# Nanobody edits against a heavy-metal-associated domain-containing protein

The target was a heavy-metal-associated domain-containing protein from Candidatus Fermentithermobacillaceae bacterium.

Target sequence: MKAQTYMLQDLNCPNCAAKLQKAVAGLPGVSEARVSFGTGALNVQFDEAVLDEQKIKDTVRKFNLEILTVLPGRAK

Starting nanobody, numbered sequentially: QVQLVESGGGLVQPGGSLRLSCAASGSISSMDVVGWYRQAPGEQRESVASMIDPDTLLYADSVKGRFTISRDNAKNTVALQMNSLKPEDTAVYYCHAVRMLTYGVAHYWGQGTQVTVSS

All structures here were predicted, and the binding outcomes were computed from them rather than measured.

## Trial 1

With the starting design as the baseline, Ile52Glu and Asp53Gln (CDR2) plus Tyr103His (CDR3) sharply lowered predicted affinity. Ile52 had rested against the target's helical Lys22 and Ala23, while the other two only grazed the target. The variant could not be placed reliably; a charge may have suited that nonpolar contact poorly.

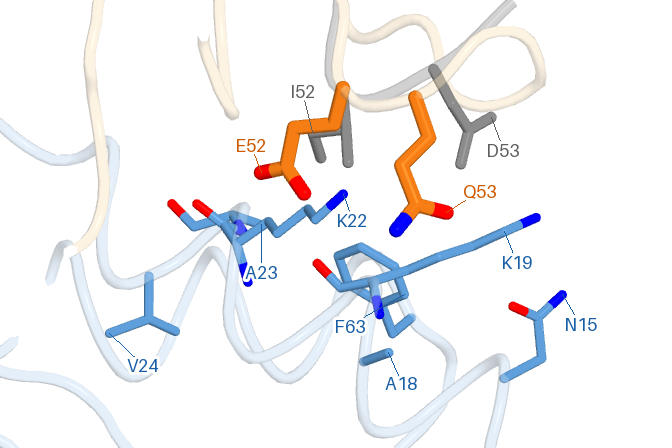
Ile52Glu and Asp53Gln overlaid on the earlier pose near target Lys19, Lys22 and Ala23, with old side chains gray, new ones orange and target residues blue. These views use one predicted model apiece and draw its polar contacts as dashes; some don't hold up in repeat predictions, and the text doesn't count them.

## Trial 2

The Ile52Val (CDR2) and Met100Leu (CDR3) variant gained predicted affinity and became the current lead. The smaller Val52 kept target Lys22 and Ala23 and added Lys19, while Leu100 kept target Lys22 and Ala25 but left Gln21. Both aliphatic side chains plausibly suited the alanines and the lysines' hydrocarbon stems.

Elsewhere, binder Thr56, Leu58 and His96 gained contacts with target Lys19, Phe63 and Pro28, respectively. Binder Val33 and Val105 lost packing and Thr102 lost a backbone hydrogen bond, suggesting that the whole interface resettled.

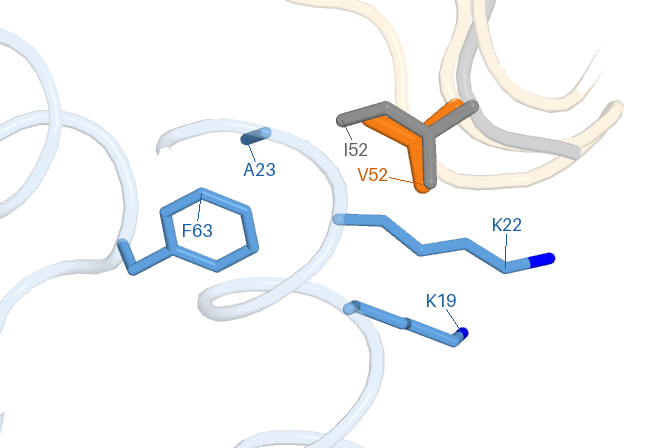
Ile52Val beside target Lys19, Lys22, Ala23 and Phe63.

## Trial 3

Modelled with the target, the Asp32Asn (CDR1), Tyr59Trp (CDR2) and Val98Asn (CDR3) variant was seemingly a weaker binder than the current lead. The asparagines hydrogen-bonded to the target backbone at Lys22 and Gly26, and binder position 59 kept its backbone bond to target Lys62. Asp32's salt bridge to target Lys22 disappeared, however, which may have outweighed the new bonds.

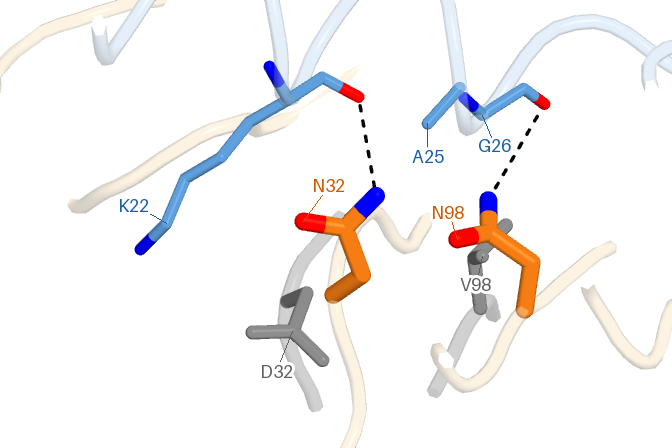
Asp32Asn and Val98Asn beside target Lys22, Ala25 and Gly26.

## Trial 4

Val105Pro in CDR3 was a predicted gain for binding and was carried forward. Valine had brushed target Ala25 and Val30, and proline added only a light touch on Ser31. These contacts did not explain the gain, though proline may have stiffened the loop in a useful shape.

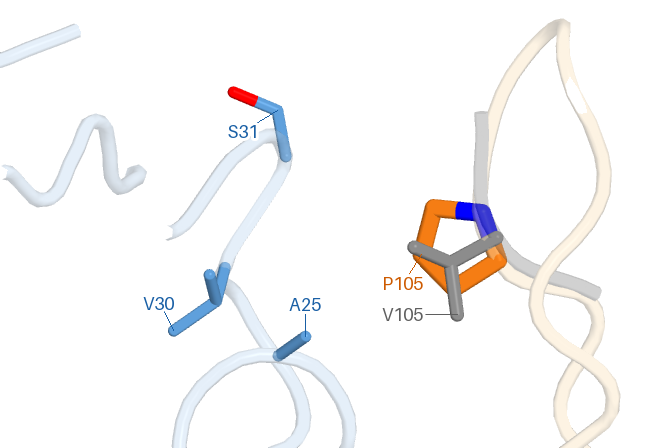
Val105Pro beside target Ala25, Val30 and Ser31.

## Trial 5

Against the current lead, Val98Ala and Pro105His in CDR3 greatly lowered predicted affinity. His105 lay against target Ala25 and Ser31 and hydrogen-bonded to the latter's backbone, but Ala98 hardly reached target Gly26, which valine had covered. Glycine has no side chain, so shortening its partner may have left a gap. Losing proline may also have mattered.

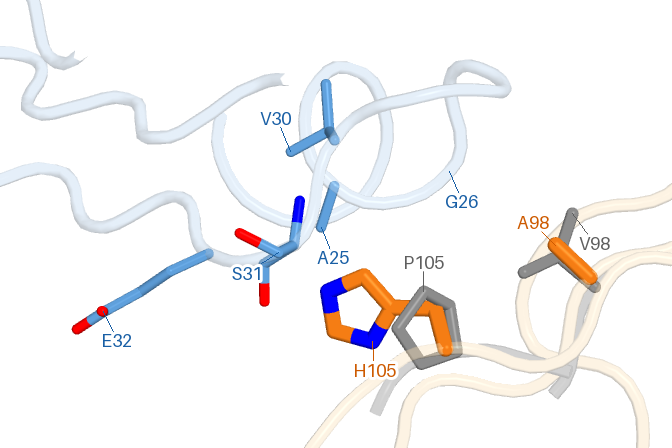
Pro105His and Val98Ala beside target Ala25, Gly26 and Ser31.

## Trial 6

The Asp32Thr variant lost predicted affinity. Threonine still touched target Lys22 from CDR1 but could not form the salt bridge. Binder Asp53 switched from target Lys19 to Lys22, and binder Val52 and Leu100 each lost a lysine contact. This suggested that each lysine was best served by its own acidic partner.

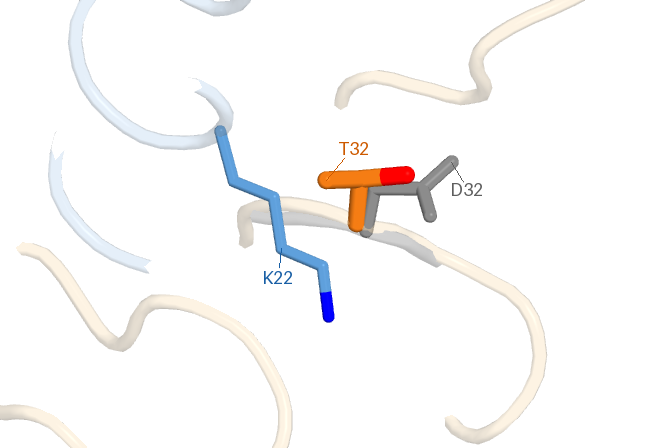
Asp32Thr beside target Lys22.

## Trial 7

In the modelled complex, the Met31Phe variant seemed no different as a binder and was not kept. Neither side chain at this CDR1 position made lasting contact with the target.

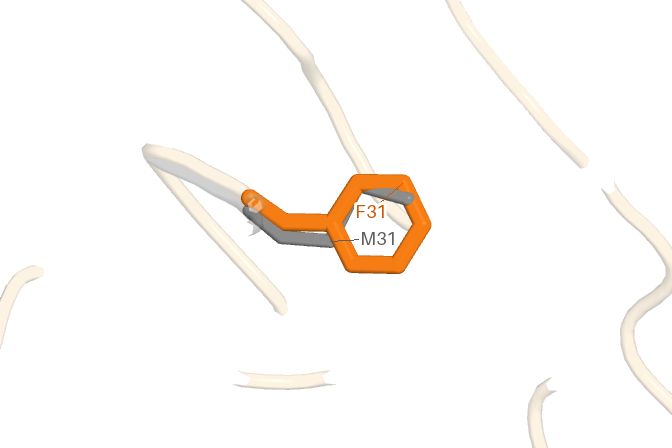
Met31Phe, with no target residue close enough to draw.

## Trial 8

Leu58Phe in CDR2 was a predicted loss for binding. Phenylalanine kept leucine's contacts with the target's helical Lys62 and Phe63 and also reached Ala23. The contacts alone did not explain the loss; the rigid ring may have fitted less comfortably.

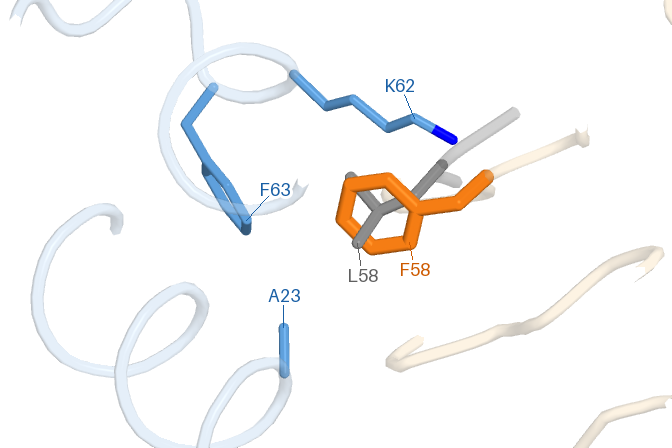
Leu58Phe beside target Ala23, Lys62 and Phe63.

## Trial 9

Tyr59Ile in CDR2 kept predicted affinity near that of the current lead and was not adopted. A glancing contact with target Lys62 became a backbone hydrogen bond, and binder Asp61 formed a salt bridge to the same lysine. Binder Val52 lost target Lys19, perhaps offsetting these additions.

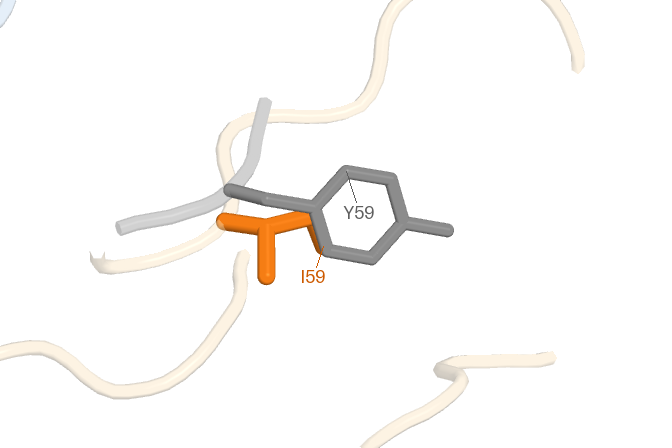
Tyr59Ile, shown without target residues.

## Trial 10

The Val98Leu and Leu100Met variant lost much predicted affinity. The replaced CDR3 residues had covered target Gly26, Lys22 and Ala25, and no dependable binding arrangement emerged without them. Met100 had been accommodated in the starting design, so suspicion fell on the longer Leu98, though it was not tested alone.

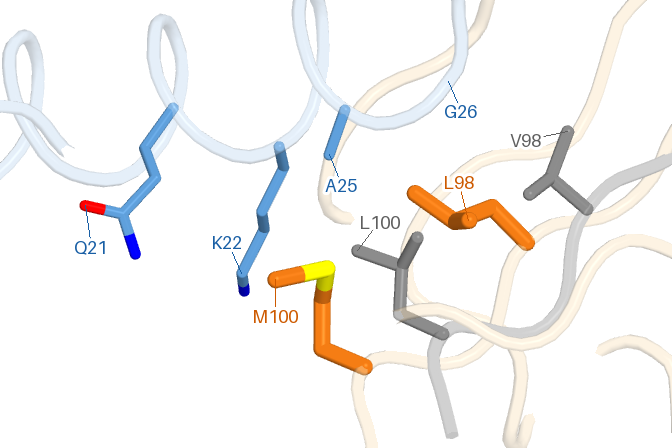
Leu100Met and Val98Leu beside target Gln21, Lys22, Ala25 and Gly26.

## Trial 11

As modelled, the Asp53Asn, Leu100Phe and Pro105Ile variant appeared to be a weaker binder. In CDR3, Phe100 retained target Lys22 and Ala25, and Ile105 settled against target Ala25 and Ser31. In CDR2, neutral Asn53 gave up the salt bridge to target Lys19, a plausible cost alongside the loss of proline.

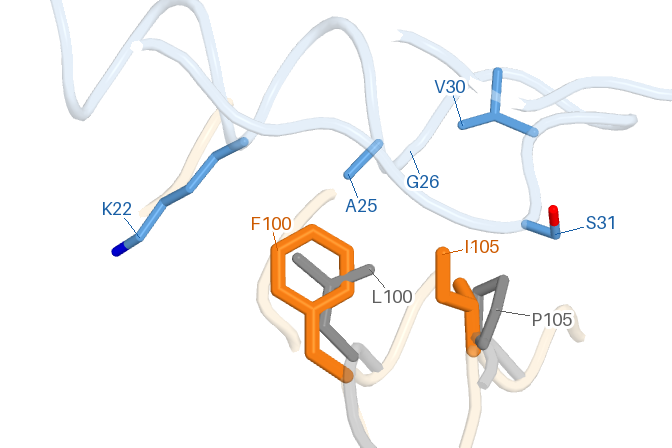
Leu100Phe and Pro105Ile beside target Lys22, Ala25 and Ser31.

## Trial 12

Val52Ile, Leu100Arg and Pro105Ser together were a large predicted loss for binding. The variant's position on the target was uncertain, so its contacts could not be read. Arginine would have brought positive charge to where leucine met target Lys22, making repulsion one possible cause.

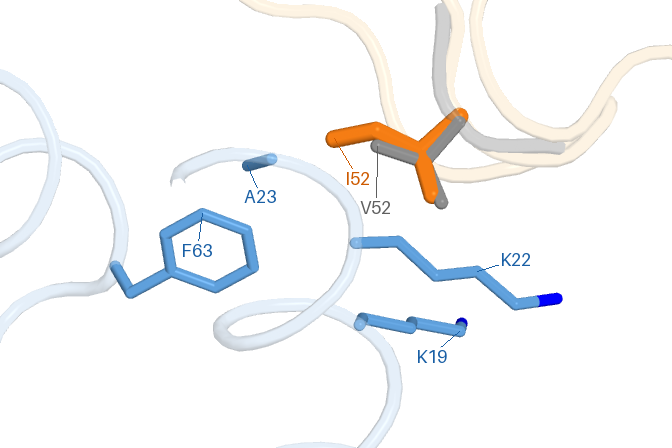
Val52Ile beside target Lys19, Lys22, Ala23 and Phe63.

## Trial 13

Relative to the current lead, Val52Thr, Leu58Ile and Leu100Tyr steeply lowered predicted affinity. All three replaced residues had laid aliphatic side chains against the target's helices, and the variant gave no trustworthy complex. Added hydroxyls, altered branching or extra bulk may have spoiled that fit.

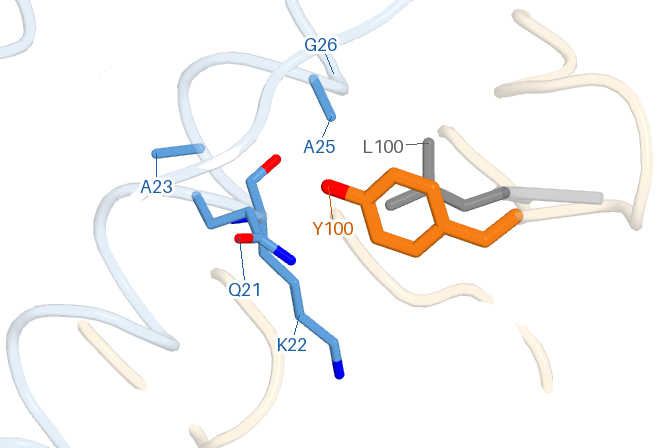
Leu100Tyr overlaid on the earlier pose near target Lys22, Ala25 and Gly26.

## Trial 14

The His96Gln variant lost a great deal of predicted affinity. At the base of CDR3, histidine had leaned on Pro28 in a target loop, whereas glutamine hydrogen-bonded to the backbone of target Gly26. Aromatic rings pair well with proline, and the new bond was apparently a poor substitute.

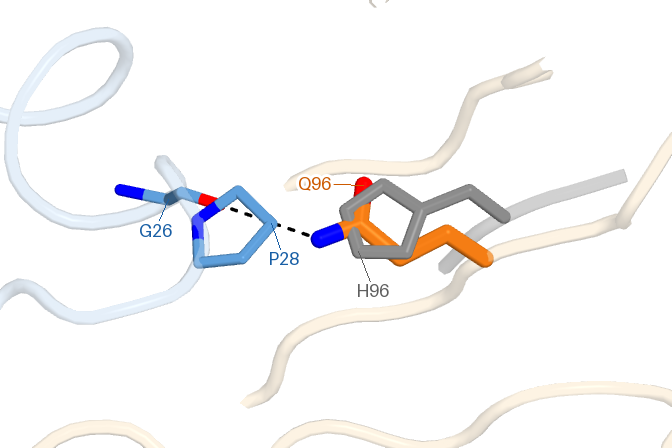
His96Gln beside target Gly26 and Pro28.

## Trial 15

The modelled Tyr59Thr variant seemed to bind about as well as the current lead, which stayed in place. Both residues only skimmed target Lys62, again suggesting that this CDR2 side chain contributed little.

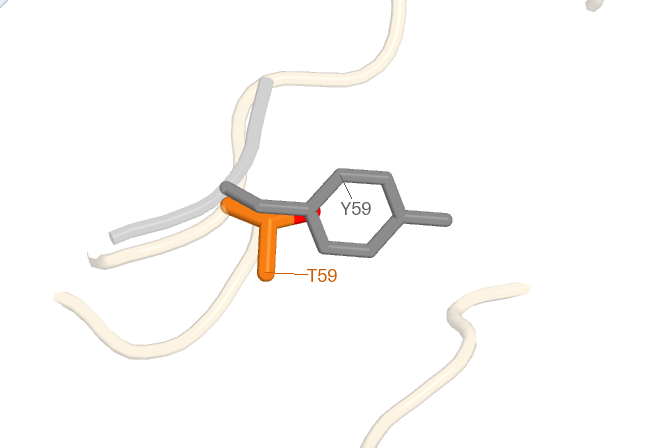
Tyr59Thr, with no target residue near enough to show.

## Trial 16

Thr56Glu (CDR2) with His96Arg and Pro105Leu (CDR3) was a heavy predicted loss for binding. Glu56 formed a salt bridge with target Lys19, while binder Asp53 moved from that lysine to target Lys22. Leu105 covered target Ala25, Val30 and Ser31. However, Arg96 traded target Pro28 for a bond to the Gly26 backbone, and binder His107 also left that proline. The resemblance to His96Gln pointed to the lost Pro28 contacts without isolating them.

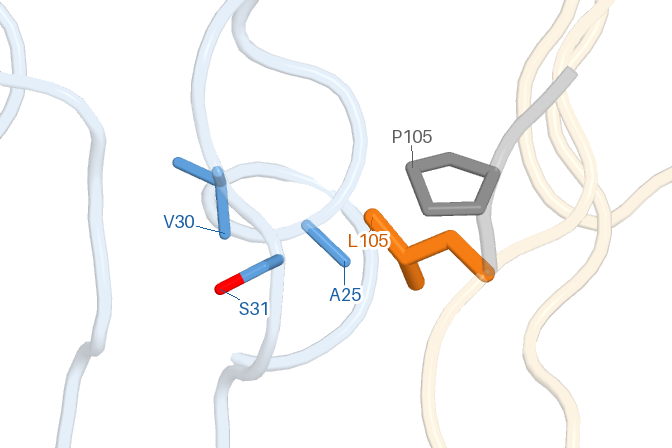
Pro105Leu beside target Ala25, Val30 and Ser31.

## Trial 17

With the current lead as the baseline, Val52Thr and Leu58Asn (CDR2) plus His107Phe (CDR3) greatly lowered predicted affinity. No convincing placement was found. The CDR2 edits put polar groups where hydrocarbon had met target Ala23 and Phe63, and the third changed a ring facing target Pro28. Any of them could have contributed.

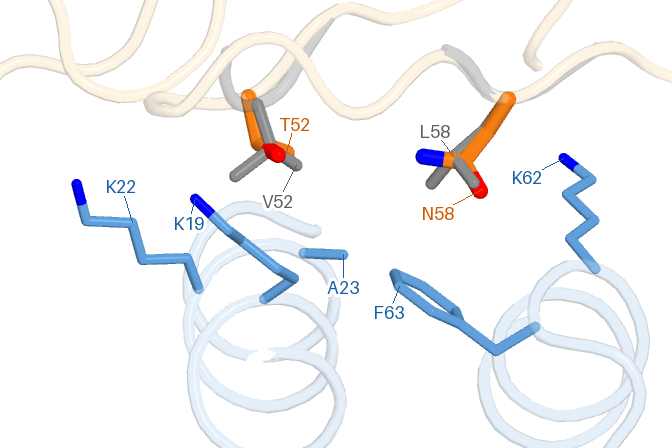
Val52Thr and Leu58Asn overlaid on the earlier pose near target Lys22, Ala23, Lys62 and Phe63.

## Trial 18

The Leu58Lys, Tyr59Phe and Val98Leu variant suffered a large drop in predicted affinity, and its binding geometry was unresolved. Lys58 may have repelled target Lys62, which leucine had contacted. Leu98 may have crowded target Gly26, as suspected in trial 10.

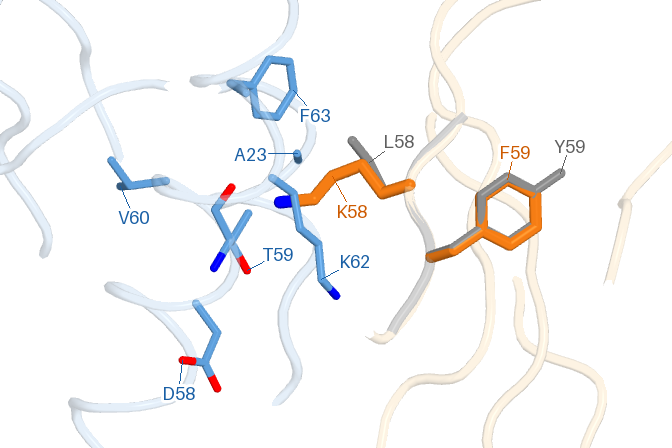
Leu58Lys and Tyr59Phe overlaid on the earlier pose near target Ala23, Lys62 and Phe63.

## Trial 19

Modelled in complex, the variant with Pro54Gly (CDR2), Arg99Lys and Thr102Ser (both CDR3) was seemingly a stronger binder and became the current lead. None of these positions consistently touched the target before or after. However, binder Asp53 gained packing and a salt bridge with target Lys22, and binder Asp55 gained a salt bridge with target Lys19. Glycine may have freed the aspartates on either side to reach the lysines, although the three edits were not separated.

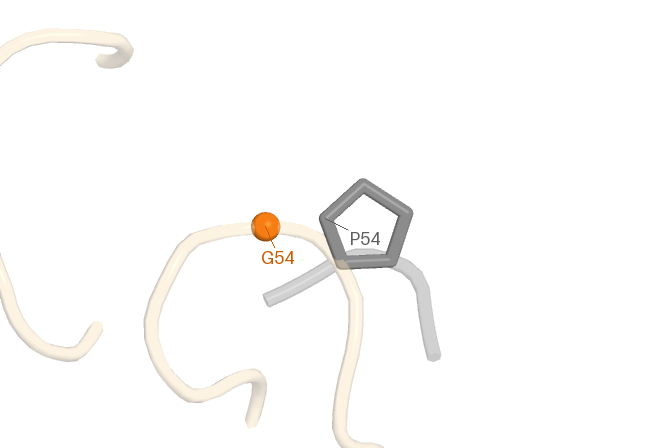
Pro54Gly, with no target residue within drawing distance.

## The best design and what the predictions favored

The best design carried Ile52Val, Pro54Gly, Arg99Lys, Met100Leu, Thr102Ser and Val105Pro. Its interface was modelled with confidence, and its predicted binding was far better than at the start.

Final sequence: QVQLVESGGGLVQPGGSLRLSCAASGSISSMDVVGWYRQAPGEQRESVASMVDGDTLLYADSVKGRFTISRDNAKNTVALQMNSLKPEDTAVYYCHAVKLLSYGPAHYWGQGTQVTVSS

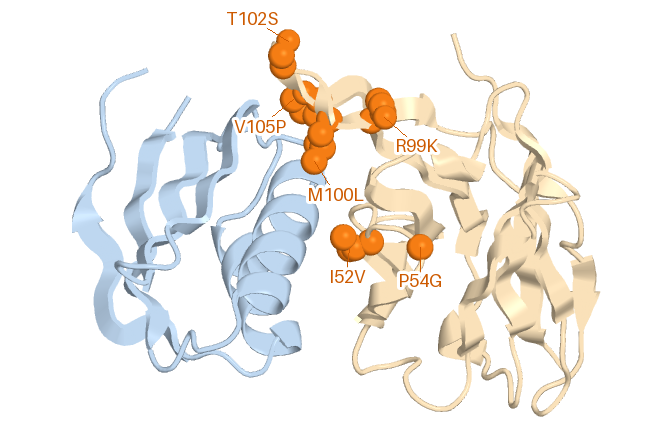
The final complex, with the target pale blue, the binder pale orange and side chains changed from the start as orange spheres.

The predictions favored acidic binder residues at 32, 53 and 55, facing target Lys19 and Lys22. Beside them, modest aliphatic side chains covered the target's helices: binder Val52 on Lys19, Lys22 and Ala23, binder Leu58 on Lys62 and Phe63, binder Val98 on Gly26, and binder Leu100 on Lys22 and Ala25. The binder's Tyr37, His96, His107 and Trp109 set rings around target Pro28, with His96 the only one tested alone. Proline was preferred at binder position 105, while 31 and 59 tolerated change.

The predictions argued against removing the charge at binder position 32, putting phenylalanine at 58, or trading the ring at 96 for a hydrogen bond. Combined edits also warned, less conclusively, against polar residues at 52 or 58, resizing Val98, and positive charge near the target's lysines.